Editing a minibinder against an AIG2 family protein

A tyrosine on one of the target's loops stands out at this site, offering both an aromatic face and a hydroxyl group amid many charged side chains. The target is an AIG2 family protein from Thioalkalivibrio, possibly a single domain of it, and the binder is a 78-residue helical miniprotein. All structures and changes in binding described here were computed, and none was measured.

Target sequence: MSLLRYLAYGSNLHPERLRRRVPSAELQDRVCLPGWRLTFHKRGYDGSGKGHMVATGLETDQVWCAVYTFPARERGPLDEAERGYGITDLILPDGSRAFTYLALPERIDPAALPYNWYRDLIATGARFLEVPEDYVRGIEAHGCVPDPDPARAELNRRLLEDLGACRT

Starting binder: MSKEEYQERLSKAENDLARRILKAEKETGGKISKEEVRRIYLEAYEAHGVERDPEAARRMIDRLSQDEKALYGLFPAP

Predicted starting complex, target first:
């Protein structure tokens, strides 16, 4: 069975988050994509901003990512969870290829703000990967809003605790 | 049904599942069984017009630990 290479830059930066959807996922590396910028401009179906990244070409811009491998047969649940994203292949700095999820054009909304727990999932994954502290602090400083759905907020708070999120 | 409509129904079903799991947890004092989780899962999706294969759902839930924390993997976040 073939293995897929997957580049994550959002809530799947933490391998334990990803493995709940893709049990055989294995973290292979972390990689910095220079000239890319992380945004929260993908409008989710819950009304909040979800992760997206944009090629800016600016040398001061970067996105820290995780590279995973997993069996192709386990792709279905991941695709279903990535609603409103299209699949794109990227060539990484080492010349290898991986697929990623980028926002469909019709879901891009620059006014969108993440729920606090969603922003914190990305920050927690970035800390797990031990990316530069300034990158993590940039995520933690991003504007966010409380989730108006108490059940969703509580379950994601518990997920963050399981992943070892810092109390801040 | 369009792809967009289906994705909206999926999101609503998942939010409804979250509410139902927390309600069942409160009513049982935190002692919800995998059998009850499977039933709640299927009911939440059906309520929003999203059919699920009961055997696929059984396999998915059986692979998760019994503790509540494993169930969070059922909720989407990109």
């Amino acid at each position: 069975m073939s293995l897929l290479r997957y580049l994550a830059y959002g809530s799947n930066l933490h391998p334990e988050r990803l493995r709940r959807r893709v049990p055989s996922a294995e973290l292979q590396d972390r990689v910095c994509l220079p000239g890319w910028r992380l945004t929260f401009h993908k409008r989710g179906y819950d009304g909040s901003g979800k992760g997206h990244m944009v090629a800016t070409g600016l040398e001061t811009d970067q996105v820290w990512c995780a590279v995973y491998t997993f069996p192709a047969r386990e792709r279905g649940p991941l695709d279903e969870a990535e609603r409103g994203y299209g699949i794109t292949d990227l060539i990484l700095p080492d010349g290898s290829r991986a697929f990623t999820y980028l926002a469909l054009p019709e879901r891009i909304d620059p006014a969108a703000l993440p729920y606090n727990w969603y922003r914190d999932l990305i920050a927690t994954g970035a800390r797990f990967l031990e990316v530069p502290e300034d990158y993590v602090r940039g995520i933690e400083a991003h504007g966010c809003v409380p989730d108006p759905d108490p059940a969703r907020a509580e379950l994601n708070r518990r997920l963050l605790e399981d992943l070892g999120a810092c109390r801040t | 049904m369009s792809k967009e409509e289906y994705q909206e129904r999926l999101s609503k079903a998942e939010n409804d599942l979250a509410r139902r799991i927390l309600k069942a947890e409160k009513e049982t004092g935190g002692k919800i069984s995998k059998e009850e989780v499977r039933r709640i899962y299927l009911e939440a999706y059906e309520a929003h017009g999203v059919e699920r294969d009961p055997e696929a759902a059984r396999r998915m839930i059986d692979r998760l630990s019994q503790d509540e924390k494993a169930l969070y993997g059922l909720f989407p976040a990109p």

At the start, the binder's first helix ran from that tyrosine, target Y45, past target R83 to the target helix bearing L155 and R158. The binder's fourth helix also met that helix, and its C-terminal tail reached target S11 and Y118. Each variant was made from the best design so far and compared with it. Edits always refer to the binder.

1. With E25D+K69R, predicted affinity was lower. Binder E25 in the first helix had formed a salt bridge with target R158, and binder K69 in the fourth with target D162. Both edits preserved charge but changed reach or shape, which may have mattered. The variant could not be placed reliably on the target and was dropped.

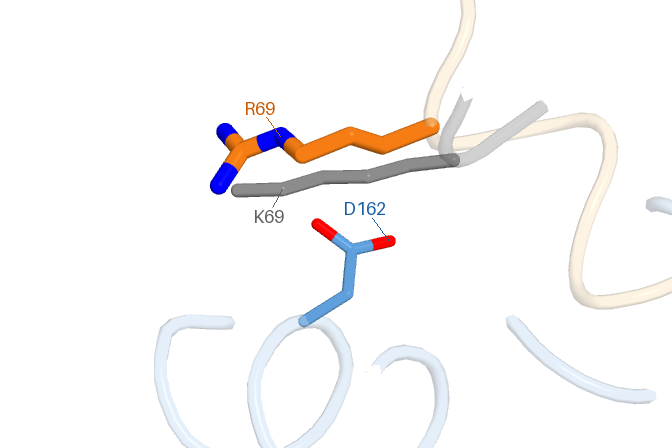
K69R beside target D162, with the old side chain in gray, the new one in orange and target residues in blue. Here and below, any dashes link polar atoms that lie close in one sampled model; the text follows the consensus of the predictions, so the two can differ.

2. E68W+P78R left predicted affinity about the same. Binder position 68, in the fourth helix, made no lasting contact as either residue. At the tail's end, arginine gave up proline's backbone hydrogen bonds to target S11 and Y118 but gained a salt bridge with target E82, perhaps an even trade. The starting design stayed.

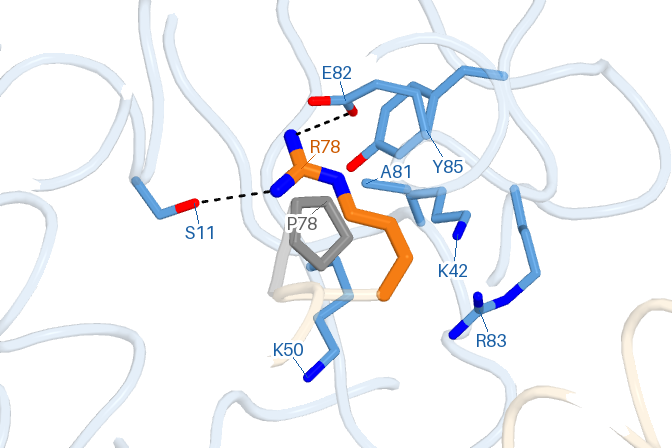
P78R near target S11, K50, E82 and Y85, with the old binder laid onto the new pose.

3. Q7Y+A77G improved the modelled interface greatly, and both edits were kept. In the first helix, tyrosine lost glutamine's hydrogen bond to target Y45 but still lay against target Y45 and R83, where a ring can suit both an aromatic neighbor and an arginine. In the tail, alanine had touched target S11 and Y118, whereas the glycine backbone hydrogen-bonded to target R17 and R21. Either edit could account for the gain.

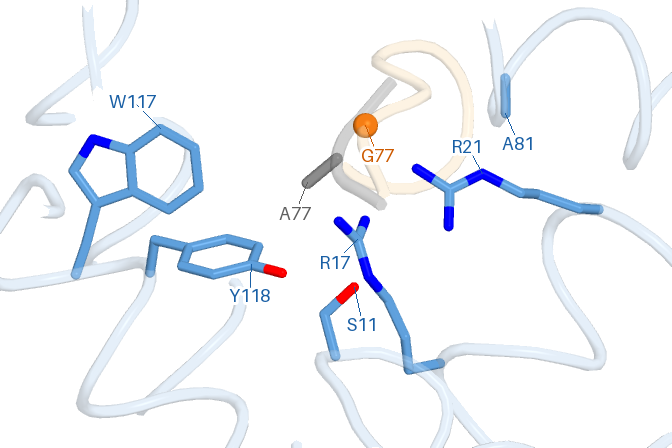
A77G among target S11, R17, R21 and Y118.

4. Predicted affinity rose with S11Q+P78V, which became the best design so far. Binder S11 in the first helix had only grazed target Y45 and R83. The longer glutamine rested against target Y45 and D46 and hydrogen-bonded to target R83. Valine at the tail's end traded contact with target K50 for target A81 and E82, while its backbone bonded to target Y118 as well as S11. Both positions plausibly contributed.

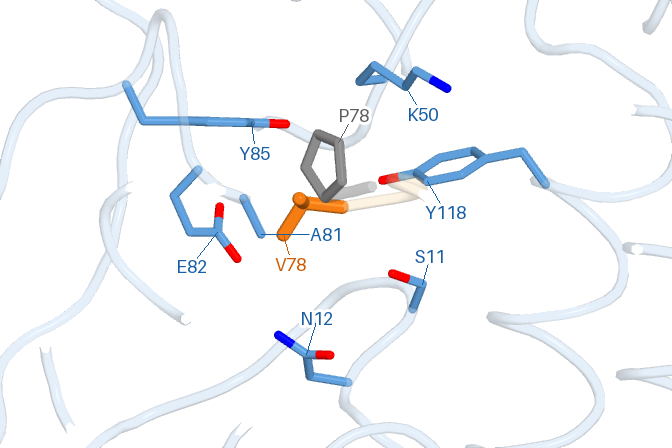
P78V near target S11, K50, A81, E82 and Y118.

5. Y7V+E14H made the modelled interface deteriorate sharply, and the binder took a different pose. These first-helix edits removed the ring against target Y45 and R83 and the salt bridge to target R83. Histidine instead met target D79 and I87 and the backbone of E82 and Y85, while valine hardly reached the target. Losing both holds on target R83 may have released the helix, and neither edit was kept.

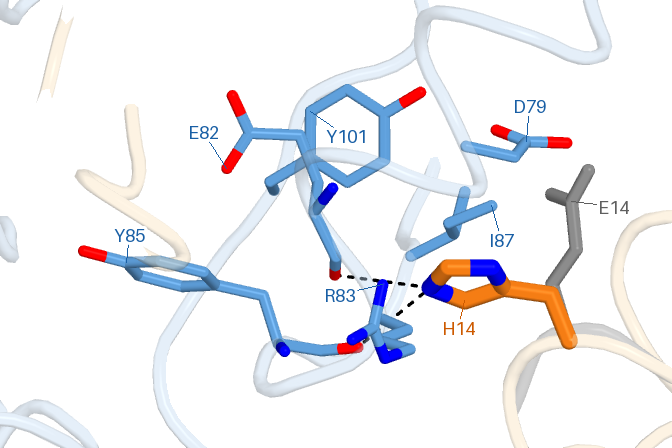
E14H near target D79, E82, R83, Y85 and I87, with the old binder laid onto the new pose.

6. E4M+I21F was expected to hurt binding and was set aside. Binder E4, early in the first helix, had hydrogen-bonded to target Y45 and paired with target R107. Uncharged methionine could replace neither interaction and only brushed target Y45. Farther along, phenylalanine gave binder position 21 a new contact with target L155, apparently too little to compensate, and binder Y72 lost a hydrogen bond to target R158.

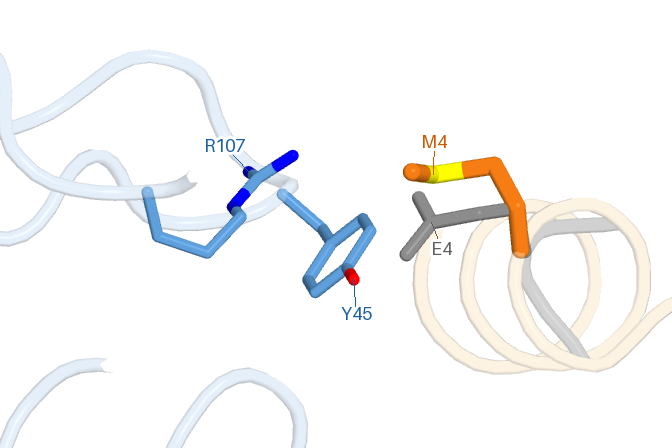
E4M beside target Y45 and R107.

7. For Y7R+L10K, predicted affinity was far lower. Binder Y7 had rested against target Y45 and R83, and binder L10 against target E80 and R83. Placing positive charges beside that arginine could be repulsive, though no dependable pose emerged to show it. The edits were discarded.

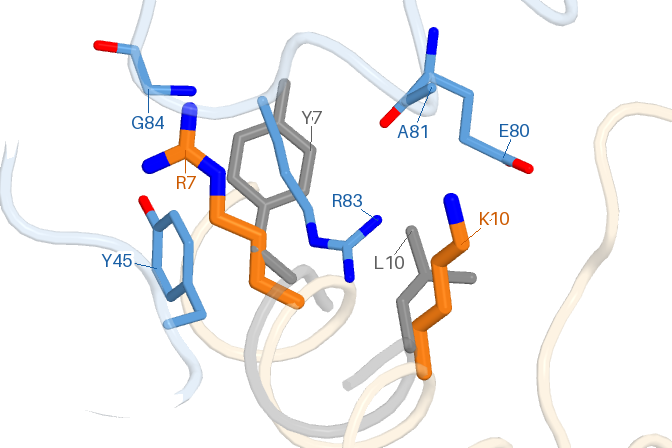
Y7R and L10K near target Y45, E80 and R83, with the variant laid onto the earlier design's pose.

8. L10E+L22Y+L74N caused a steep decline in the modelled interface and was not kept. In the first helix, binder L10 had covered target E80 and R83, and binder L22 target A151, E154 and L155. Binder L74, in the fourth helix, had bonded to target R21 through its backbone. Charge at position 10 or bulk at 22 might disrupt those fits, but the uncertain pose left the cause open.

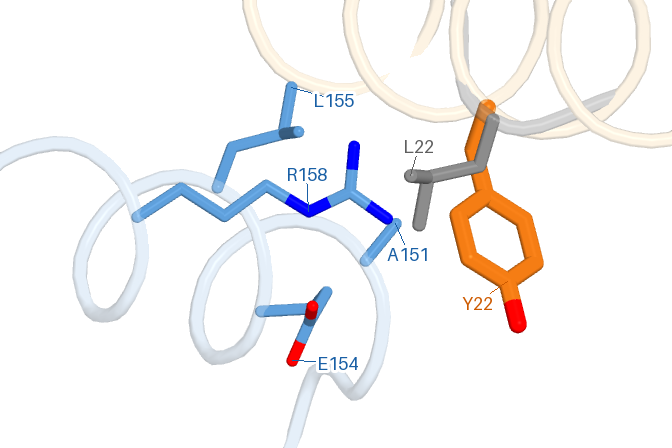
L22Y near target A151, E154, L155 and R158, with the variant laid onto the earlier design's pose.

9. E8D+A70Q was expected to hurt considerably, so neither edit went forward. The shorter aspartate lost the contact that binder E8 had made with target Y45, and glutamine in the fourth helix lost alanine's faint touch on target R20. The pose shifted, but these modest losses do not readily explain so large an effect.

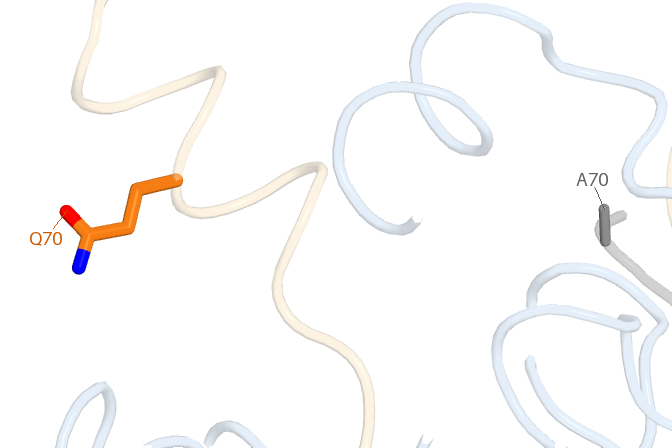
A70Q with the old binder laid onto the new pose and no target residue close enough to draw.

10. Predicted affinity fell a long way with E14D+R19P+R52K, which was dropped. Binder E14 had paired with target R83, binder R52 in a loop had paired with target E80, and binder R19 had only skimmed target A151. The edits shortened both salt-bridge partners and put proline inside the first helix, where it could break backbone hydrogen bonding. No trustworthy pose was available to separate these possibilities.

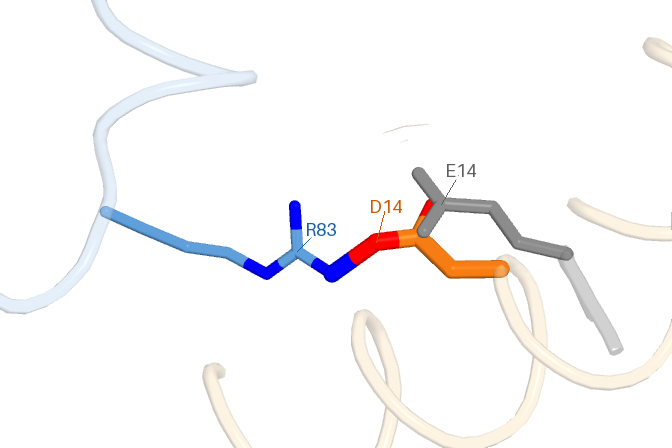
E14D beside target R83.

11. E68T+L74H produced no clear change in the modelled interface and was not adopted. In the fourth helix, threonine gave up the salt bridge that binder E68 had by now formed with target R158. Histidine lay against target R20, where leucine had instead made a backbone hydrogen bond to target R21. Those older contacts seemed dispensable, or at least replaceable.

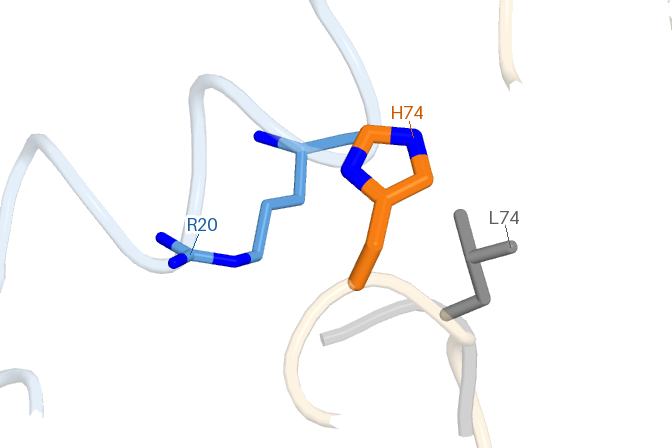
L74H beside target R20, with the old binder laid onto the new pose.

12. Y7K+F75D gave much lower predicted affinity and was discarded. Binder Y7 had lain against target Y45 and R83, while binder F75 in the tail had covered target L155 and bonded to target R17 and R21 through its backbone. Replacing both rings with charges probably cost useful packing, although the variant had no reliable placement.

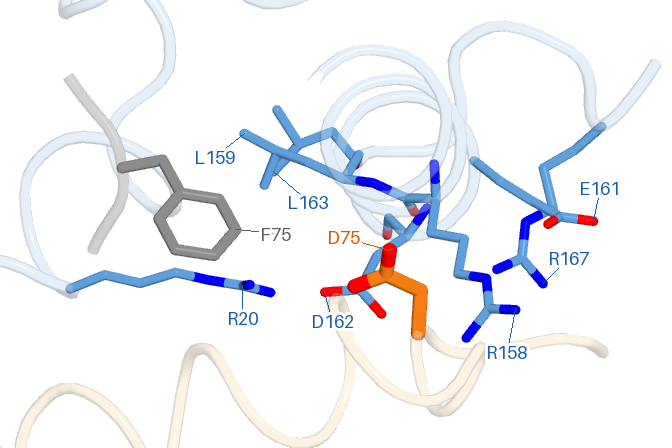
F75D near target R20, R158, L159 and D162, with the variant laid onto the earlier design's pose.

13. With E14H+I21F, the modelled interface deteriorated severely, and the edits were dropped. Histidine, usually neutral, could not replace binder E14's salt bridge with target R83, and binder I21 had made no lasting contact. The new pose was uncertain. Every variant that changed binder E14 fared much worse, suggesting that glutamate mattered, though it was never changed alone.

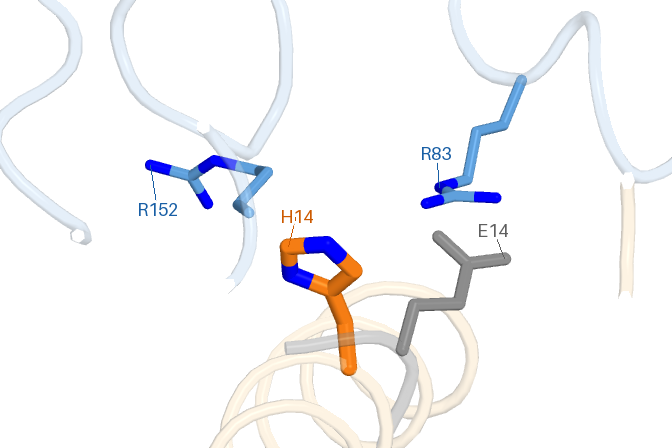
E14H near target R83 and R152, with the variant laid onto the earlier design's pose.

14. G77Q+V78I was expected to make little difference and was not carried forward. The tail lost backbone hydrogen bonds to target S11 and Y118, and both new residues made only glancing contacts, including with target R21. Binder P76 gained a backbone bond to target R17, which may have offset the loss. The tail thus appeared not to depend strictly on glycine.

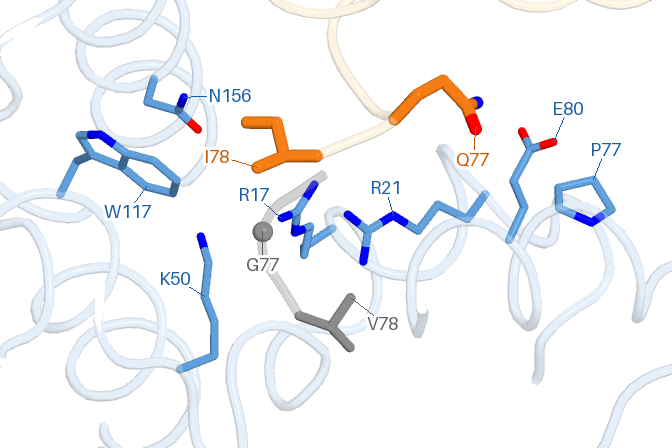
G77Q and V78I near target R17, R21, W117 and N156, with the old binder laid onto the new pose.

15. Q11R+A18I+R63E lowered predicted affinity drastically and was set aside. Binder Q11 had hydrogen-bonded to target R83, binder A18 had fitted against target A151 and L155, and binder R63 in the third helix had touched target P23. Repulsion from target R83 or crowding at binder position 18 were plausible causes, but no credible pose was found to check them.

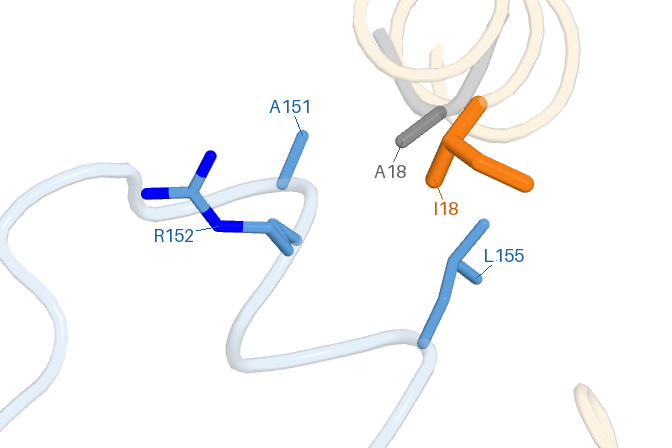
A18I near target A151, R152 and L155, with the variant laid onto the earlier design's pose.

16. D16E+L42H+E68L improved the modelled interface, and all three edits were kept. None of the new side chains, in the first, second and fourth helices, touched the target consistently, and leucine removed binder E68's salt bridge with target R158. Elsewhere, binder D67 paired with target R20, binder L71 replaced Y72 against target L155, and the backbone of binder Y72 bonded to target R17. The benefit may have been indirect, through a resettled fourth helix, and could not be assigned to one edit.

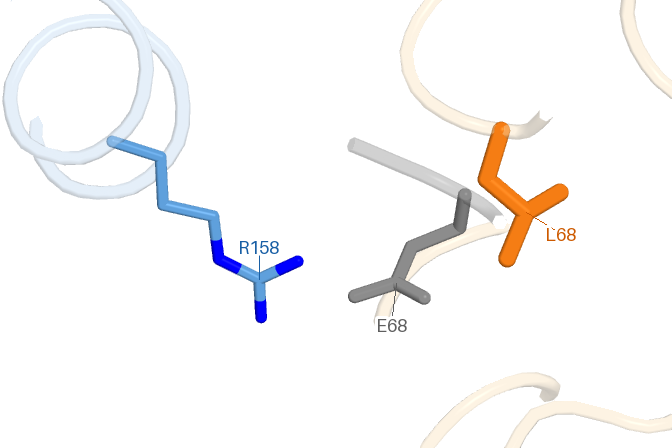
E68L beside target R158.

The best design overall carried Q7Y+S11Q+D16E+L42H+E68L+A77G+P78V. Its predicted affinity was far higher than that of the starting binder, and its interface was modelled with confidence.

Final binder: MSKEEYYERLQKAENELARRILKAEKETGGKISKEEVRRIYHEAYEAHGVERDPEAARRMIDRLSQDLKALYGLFPGV

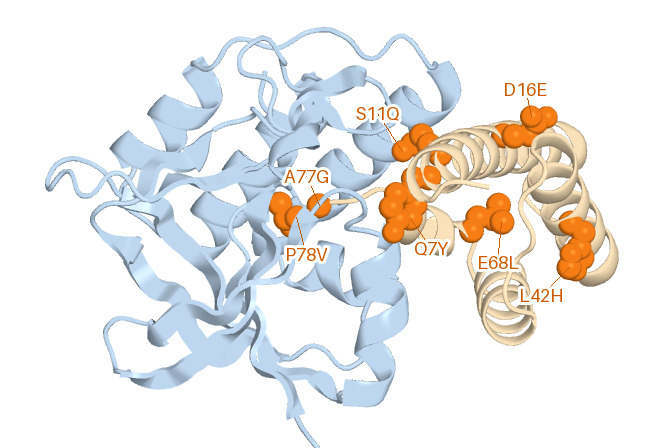
The final complex, with the target in pale blue, the binder in pale orange and side chains that differ from the start as orange spheres.

Because edits always came in groups, preferences at single positions remain inferences. Above all, the predictions favor a first helix fitted around target Y45 and R83, with an aromatic ring at binder position 7, a hydrophobic side chain at 10, glutamine at 11 and glutamates at 4, 8 and 14. Around target L155 they favor hydrophobic cover from binder L22, L71 and F75, flanked by salt bridges from binder E25 to target R158 and binder K69 to target D162.

Binder positions 68, 77 and 78 were more permissive, and the tail seemed to work largely through backbone hydrogen bonds, which in the final design reached target S11, R17, E82 and Y118. The predictions weigh against added positive charge beside target R83, shortened acidic side chains at the interface, charges in place of contacting rings or leucines, and proline within the first helix.